# An antibody Fv against a Cardiobacterium UPF0235 protein

The surface this antibody covers is mostly loops, bordered by a few helical residues and a tryptophan on a strand. It belongs to the UPF0235 protein NCTC13294_02242 from Cardiobacterium. None of these binders has been made or tested, and their structures and binding effects are all predictions.

Target: MAAAHWQADTLILAVKITARASRDQYQGIHDDRHKIAITTAPEDGKANAYLCRWLAEQFGVSKRAVNVQSGERSPLKILAITAPQKLPADWQLPAQP

Starting Fv: VH: QVQLQESGPGLVKPSETLSLTCTVSGFSVSGYALHWVRQAPGKGLEWLGVILVTGRTYYNTPFTSRLTISVDTSKNQFSLKLSSVTAADTAVYYCARLANNDPYHWGQGTLVTVSS VL: EIVLTQSPDFQSVTPKEKVTITCRASQSVDDNLHWYQQKPDQSPKLLIKHASTLESGIPSRFSGSGSGTDFTLTINSLEAEDAATYYCQQSEGPIFTFGQGTKLEIK

This is the structural model for those sequences.
Amino acid sequence: MAAAHWQADTLILAVKITARASRDQYQGIHDDRHKIAITTAPEDGKANAYLCRWLAEQFGVSKRAVNVQSGERSPLKILAITAPQKLPADWQLPAQP
Amino acid sequence: QVQLQESGPGLVKPSETLSLTCTVSGFSVSGYALHWVRQAPGKGLEWLGVILVTGRTYYNTPFTSRLTISVDTSKNQFSLKLSSVTAADTAVYYCARLANNDPYHWGQGTLVTVSS
Amino acid sequence: EIVLTQSPDFQSVTPKEKVTITCRASQSVDDNLHWYQQKPDQSPKLLIKHASTLESGIPSRFSGSGSGTDFTLTINSLEAEDAATYYCQQSEGPIFTFGQGTKLEIK
């Protein structure tokens, strides 16, 4: 599975999360996943909500446009980002055909 | 520095197609969703539509049958076409980059008059 | 599809007074509600983003509050230069909408 792909106007992003980091940071692609550090503790729901908000900022959308599709209780997650308003540079995201 | 500039005919005849181009600099049209907004004289702001980074478009409901927004990445431009215009389409037209959590950037606006 | 309704449509105000303008959304937009100021013959100018964040260079007499469906723009101690039309705008989804506008005039 690629680290990201498009389903119509929705970007499907495979990530690996490090919680309790010193700062929120994109850390590049490793093992076909986008590595992301977040400062929030890994408690249920709080880490996911924080991640969705942080991703919404990176893609210029409301937090409601970012949803966890799988891995809700895992550092290995799949996220859906609906109708991105921008693409972060340097994330090596796929071009839309 | 991010800039957007509208261009096109200032006068369009009724029943014809209004056509505008937005030329951008300081960013690539392929990396951002791009919007058109208009304002009829003495009226409020009216959002017309958006073209997403995927090329998918969303149009304000009254315009879905008449409006086309497209992008030309080789010229770093995007455009608006509005068919079958009437006097009600007389307005200042703005192109804009309005991504959440980014600085908003608007063009200067260009007046288009629909008249015989 | 998200309708924004501003109140009032028009207000004549005295300098130094506090002015309150409201914007109500037909469904929740969370904090994705923004306020613009527009003076005659000028492009709209963003004042407040995400309900309450003051844009750089905007005087501190402007403030915003609210979330969900009910939002308020406040001008504490109105200045003559604040005579303008004010719009709210939502960015919850890919389809944006504007409120109908509130025109402020100085008495």

Residues are numbered sequentially along each chain, not by an antibody scheme. Each round alters the working design, the best so far, and is compared with it.

## Heavy-chain CDR-H1 and CDR-H2

Q: What does arginine in place of heavy-chain Ala33 do?

A: It is expected to hurt badly. Alanine sits against target Gln85, their backbones hydrogen-bonded. The variant has no reliable pose, plausibly because arginine is too long for such close quarters.

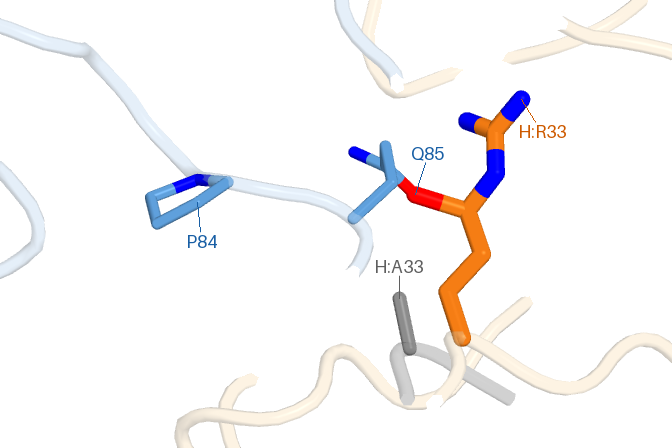
Arginine (orange) in place of heavy-chain Ala33 (gray), with target Pro84 and Gln85 (blue). In every panel, a dashed line is a polar contact in that particular model; only those that persist from model to model count as bonds in the text.

Q: What about asparagine in place of heavy-chain Thr54, with glutamate in place of heavy-chain Asn101?

A: The ranking hardly moves, so neither is kept. Both preserve the old contacts, with target Trp6 and Glu57 respectively. Asparagine adds a hydrogen bond to the backbone of target Ala8, without evident net benefit.

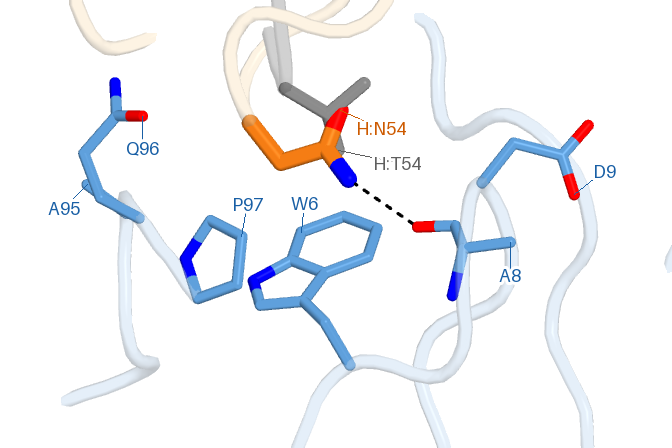
Asparagine in place of heavy-chain Thr54, near target Trp6, Ala8 and Asp9.

Q: How does aspartate in place of heavy-chain Leu52 fare with proline in place of heavy-chain Tyr58?

A: The pair ranks far lower. Leucine rests against target Asp9 and Ala83, and tyrosine hydrogen-bonds to that aspartate. No dependable pose emerges, but the new acid may repel Asp9, and proline lacks the hydrogen-bonding hydroxyl.

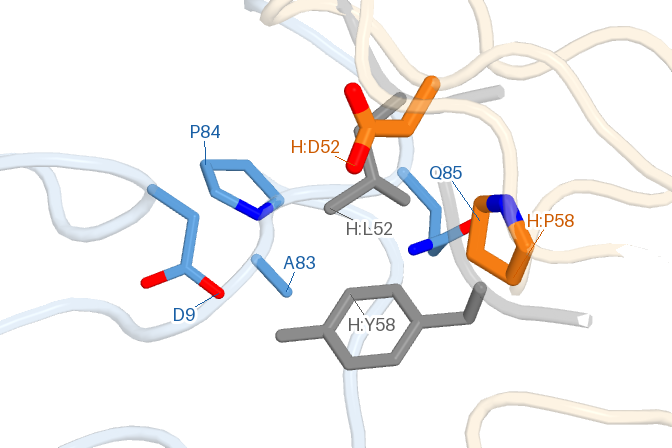
Aspartate and proline in place of heavy-chain Leu52 and Tyr58, near target Asp9 and Ala83.

Q: And isoleucine in place of heavy-chain Leu52, with aspartate in place of light-chain Pro94?

A: This is predicted to impair binding severely. Both original residues touch target Ala83, and the variant cannot be placed with confidence. A charge beside that methyl group could be costly, as could isoleucine's different branching.

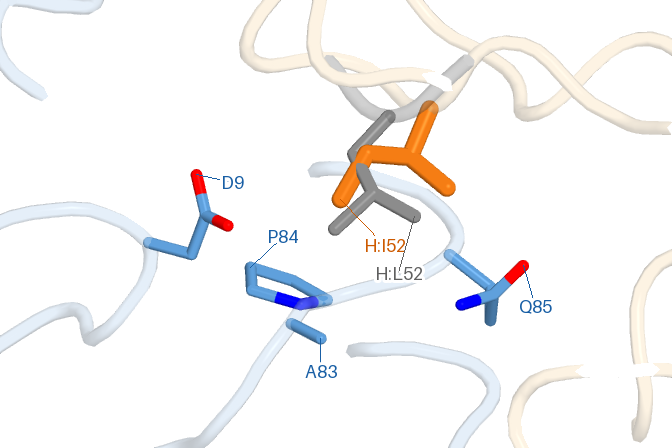
Isoleucine in place of heavy-chain Leu52, near target Asp9 and Ala83.

Q: What follows from phenylalanine in place of heavy-chain Leu52 and threonine in place of light-chain Ser28?

A: The modelled interaction gets much weaker, and the pose is uncertain. The ring may crowd target Asp9 and Ala83, though threonine could also disturb the backbone hydrogen bond that serine makes to target Arg64.

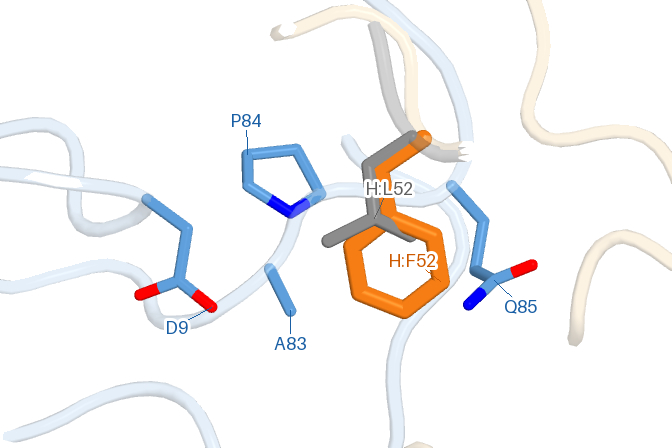
Phenylalanine in place of heavy-chain Leu52, near target Asp9 and Ala83.

## The light chain at target Ser62 and Arg64

Q: What does tryptophan in place of light-chain Ser28 do?

A: Predicted binding stays about level. The backbone hydrogen bond to target Arg64 disappears and tryptophan only grazes that residue, suggesting the bond is dispensable.

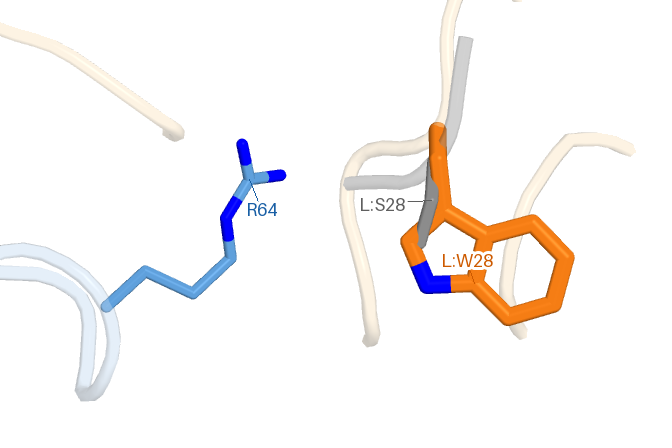
Tryptophan in place of light-chain Ser28, beside target Arg64.

Q: How about tyrosine in place of light-chain Glu92?

A: It ranks lower. Glutamate forms a salt bridge with target Arg64 and a backbone hydrogen bond to target Ser62. Tyrosine still leans on the arginine but makes neither, and light-chain Ser28 loses its bond too. The bulky ring may shift the CDR-L3 backbone.

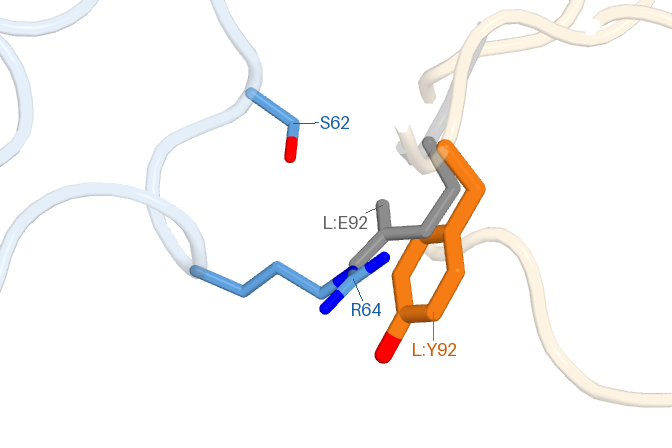
Tyrosine in place of light-chain Glu92, with target Ser62 and Arg64.

Q: What happens with serine in place of heavy-chain His35 and threonine in place of light-chain Asn32?

A: Together they are expected to hurt. Threonine maintains the contact with target Ser62, but serine appears too short to inherit histidine's hydrogen bond to target Gln85. That loss is the likelier cause.

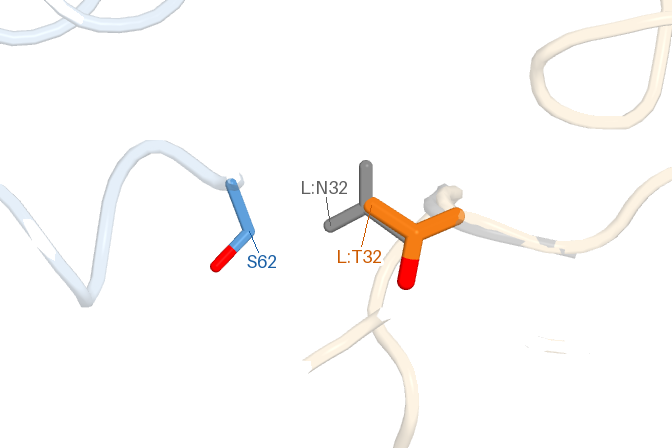
Threonine in place of light-chain Asn32, beside target Ser62.

## CDR-H3 at target Gly60 and Val61

Q: How does tyrosine in place of heavy-chain Asn100 fare with glycine in place of light-chain Ser28?

A: The modelled interaction gets weaker. Tyrosine still covers target Gly60 and Val61, without asparagine's backbone bond to Gly60, and glycine lets go of target Arg64. Hydrogen bonds to target Gln85 and Ser62 also vanish, suggesting a wider shift.

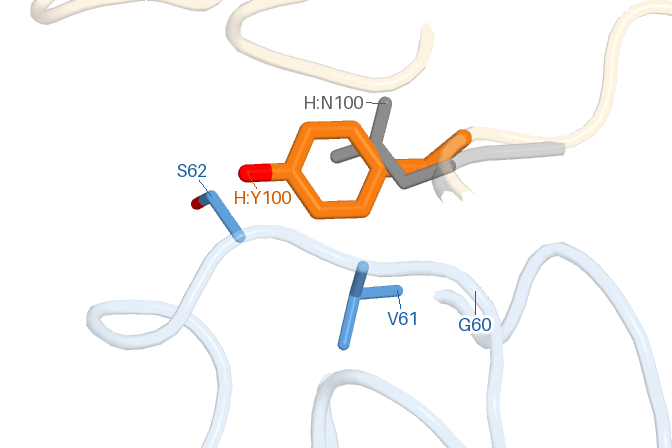
Tyrosine in place of heavy-chain Asn100, with target Gly60, Val61 and Ser62.

Q: And methionine in place of heavy-chain Asn100, alone?

A: It ranks about the same and is not kept. Methionine also gives up the backbone bond, but its flexible side chain lies along target Gly60, Val61 and now Ser62, which may compensate.

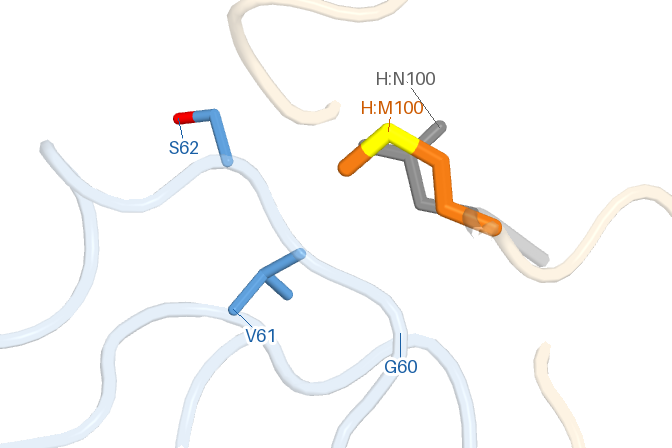
Methionine in place of heavy-chain Asn100, with target Gly60, Val61 and Ser62.

## The target loop from Ala83 to Ala89

Q: What does leucine in place of heavy-chain Gly31 do?

A: It is predicted to improve binding greatly, and it enters the working design. The backbone hydrogen bond with target Leu87 remains, while the new side chain reaches target Ala89. Covering that small nonpolar residue, which glycine cannot do, probably helps in this setting.

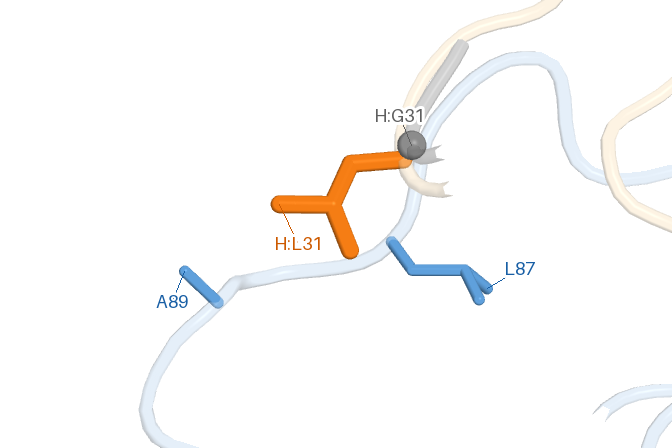
Leucine in place of heavy-chain Gly31, with target Leu87 and Ala89.

Q: What about tryptophan in place of heavy-chain Leu52, with histidine in place of light-chain Asn32?

A: This round ranks far lower. Tryptophan extends leucine's contact with target Ala83 to Pro84 and Gln85, hydrogen-bonding to the loop's backbone. Histidine meets target Val61 and Ser62, where asparagine only brushes the latter. However, heavy-chain His35 loses its bond to Gln85 and light-chain Glu92 its bond to Ser62, so the added bulk may displace more valuable contacts.

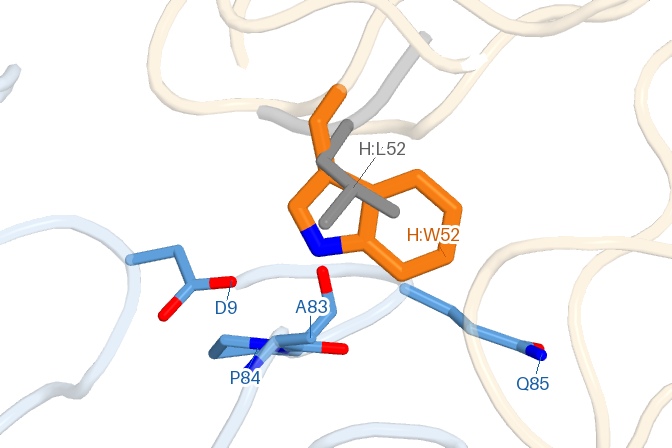
Tryptophan in place of heavy-chain Leu52, with target Ala83, Pro84 and Gln85.

## The target helix at Ala56 and Glu57

Q: What comes of tyrosine in place of heavy-chain Asn101 and lysine in place of light-chain Phe96?

A: The modelled interaction gets stronger, and both join the working design. Asparagine touches only target Glu57, whereas tyrosine also covers Ala56. Lysine, like phenylalanine, scarcely reaches target Gln85. The ring's broader coverage is a plausible explanation, but neither replacement is tested alone.

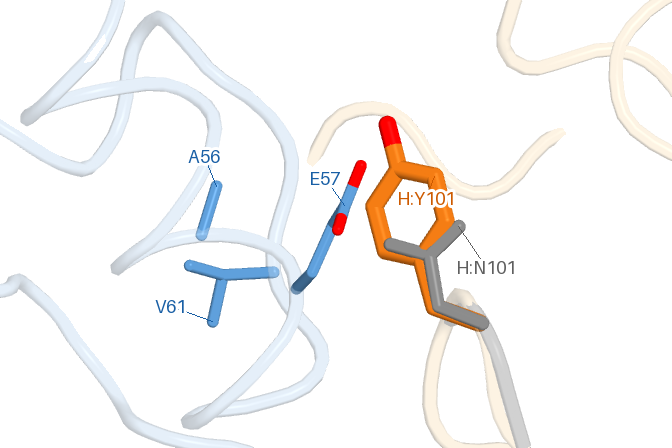
Tyrosine in place of heavy-chain Asn101, with target Ala56 and Glu57.

## Around target Trp6, Asp9 and Leu87

Q: What does isoleucine in place of heavy-chain Val53 do?

A: Predicted binding barely changes, so valine stays. Isoleucine keeps the contact with target Leu87 and trades Trp6 for Pro84 and Lys86, apparently an even exchange.

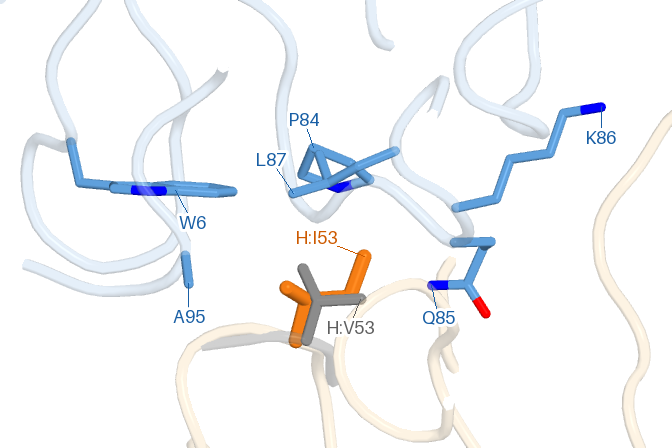
Isoleucine in place of heavy-chain Val53, among target Trp6, Pro84, Lys86 and Leu87.

Q: How does glycine in place of heavy-chain Leu31 fare with serine in place of heavy-chain Arg56?

A: The pair ranks about level and is not adopted. Glycine keeps the backbone bond with target Leu87 but loses Ala89, while serine swaps arginine's salt bridge with target Asp9 for a hydrogen bond. Given leucine's earlier gain, the contacts do not explain this tie. Serine may compensate, or leucine may matter less here.

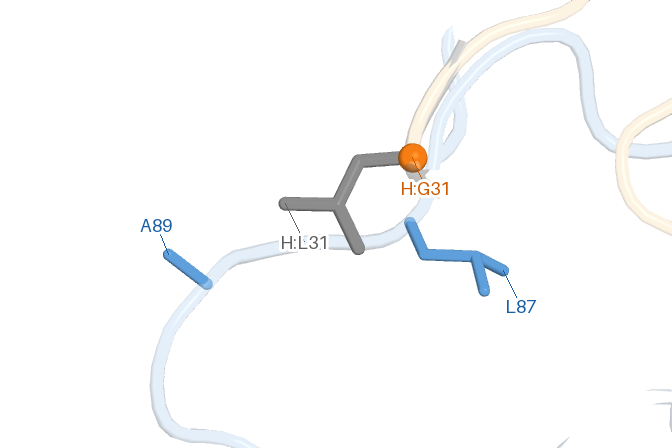
Glycine in place of heavy-chain Leu31, with target Leu87 and Ala89.

## CDR-L3 and CDR-H3, from target Ala56 to Arg64

Q: What about threonine in place of light-chain Ser91, with serine in place of light-chain Glu92?

A: Little change in binding is expected, and the working design stands. Position 91 still only skims target Ser62. Serine at 92 loses the salt bridge with target Arg64 but, unlike tyrosine earlier, keeps the backbone bond to Ser62. That bond may matter more than the charge.

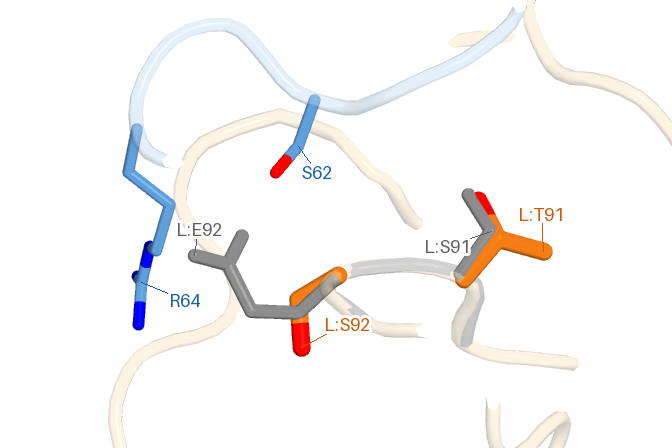
Threonine and serine in place of light-chain Ser91 and Glu92, with target Ser62 and Arg64.

Q: What happens with methionine in place of heavy-chain Val50 and phenylalanine in place of heavy-chain Tyr101?

A: They are predicted to impair binding. Phenylalanine still covers target Ala56 and Glu57, and methionine just reaches target Gln85, where valine has no lasting contact. Light-chain Ser28 loses its bond to target Arg64, a loss tolerated before, so the contacts leave the cause unclear.

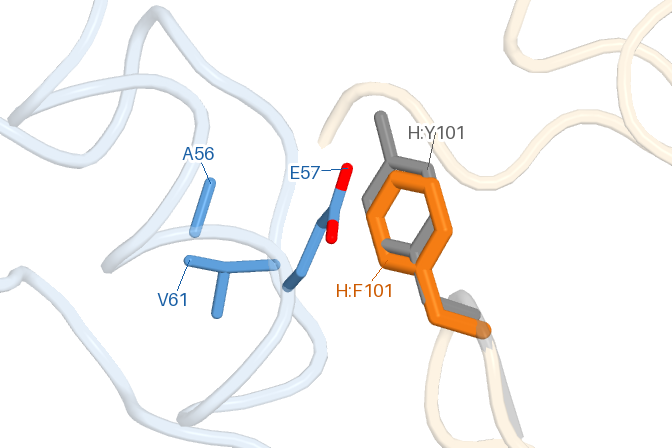
Phenylalanine in place of heavy-chain Tyr101, with target Ala56 and Glu57.

Q: And glycine in place of heavy-chain Asn100, with aspartate in place of heavy-chain Tyr101?

A: The design ranks lower. CDR-H3 gives up its hold on target Ala56, Glu57, Gly60 and Val61, leaving these positions only glancing contacts with Gly60 and Lys86. Hydrogen bonds to target Gln85 and Arg64 also go. Glycine may loosen the loop, and Glu57 may repel the aspartate.

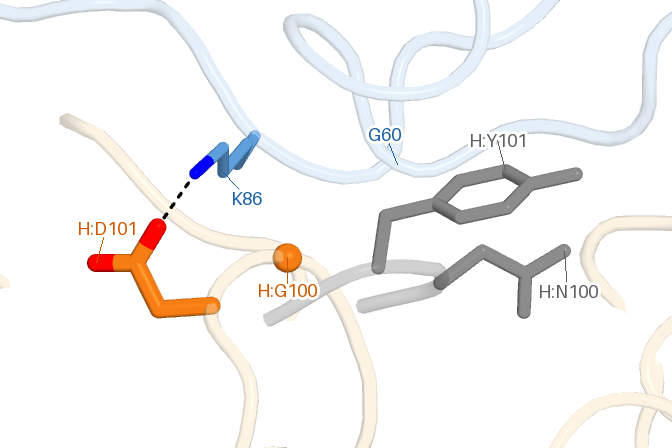
Glycine and aspartate in place of heavy-chain Asn100 and Tyr101, near target Gly60 and Lys86, with the old binder laid onto the new pose.

## The whole interface

The best design overall carries leucine in place of heavy-chain Gly31, tyrosine in place of heavy-chain Asn101 and lysine in place of light-chain Phe96. It ranks far higher than the start, with a confidently predicted interface.

Final Fv: VH: QVQLQESGPGLVKPSETLSLTCTVSGFSVSLYALHWVRQAPGKGLEWLGVILVTGRTYYNTPFTSRLTISVDTSKNQFSLKLSSVTAADTAVYYCARLANYDPYHWGQGTLVTVSS VL: EIVLTQSPDFQSVTPKEKVTITCRASQSVDDNLHWYQQKPDQSPKLLIKHASTLESGIPSRFSGSGSGTDFTLTINSLEAEDAATYYCQQSEGPIKTFGQGTKLEIK

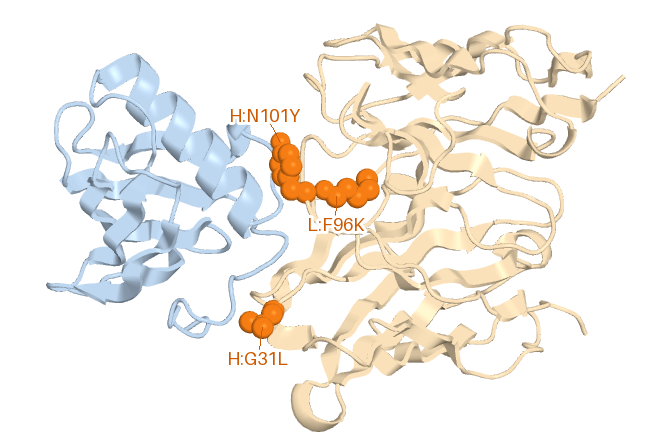
The final complex, with the target pale blue, the binder pale orange and side chains that differ from the start as orange spheres.

The predictions favor a close fit along the target loop around Gln85. Heavy-chain positions 31 and 33 bond to its backbone, heavy-chain His35 hydrogen-bonds to Gln85, and heavy-chain Asp102 pairs with target Lys86. Small alanine suits position 33, and leucine suits heavy-chain position 52, where every alternative ranks far lower, though always alongside a second replacement.

Larger side chains appear welcome at heavy-chain 31, where leucine reaches target Ala89, and at heavy-chain 101, where tyrosine covers Ala56 and Glu57. The first gain may depend on context, and the second comes paired with light-chain Lys96. Asparagine or methionine serves at heavy-chain 100, while light-chain 92 seems to need a residue that preserves its backbone bond to target Ser62.

The predictions argue against bulk at heavy-chain 33 and 52, new acids near target Asp9 and Ala83, and extra contacts gained at the cost of the hydrogen bonds to target Gln85 and Ser62.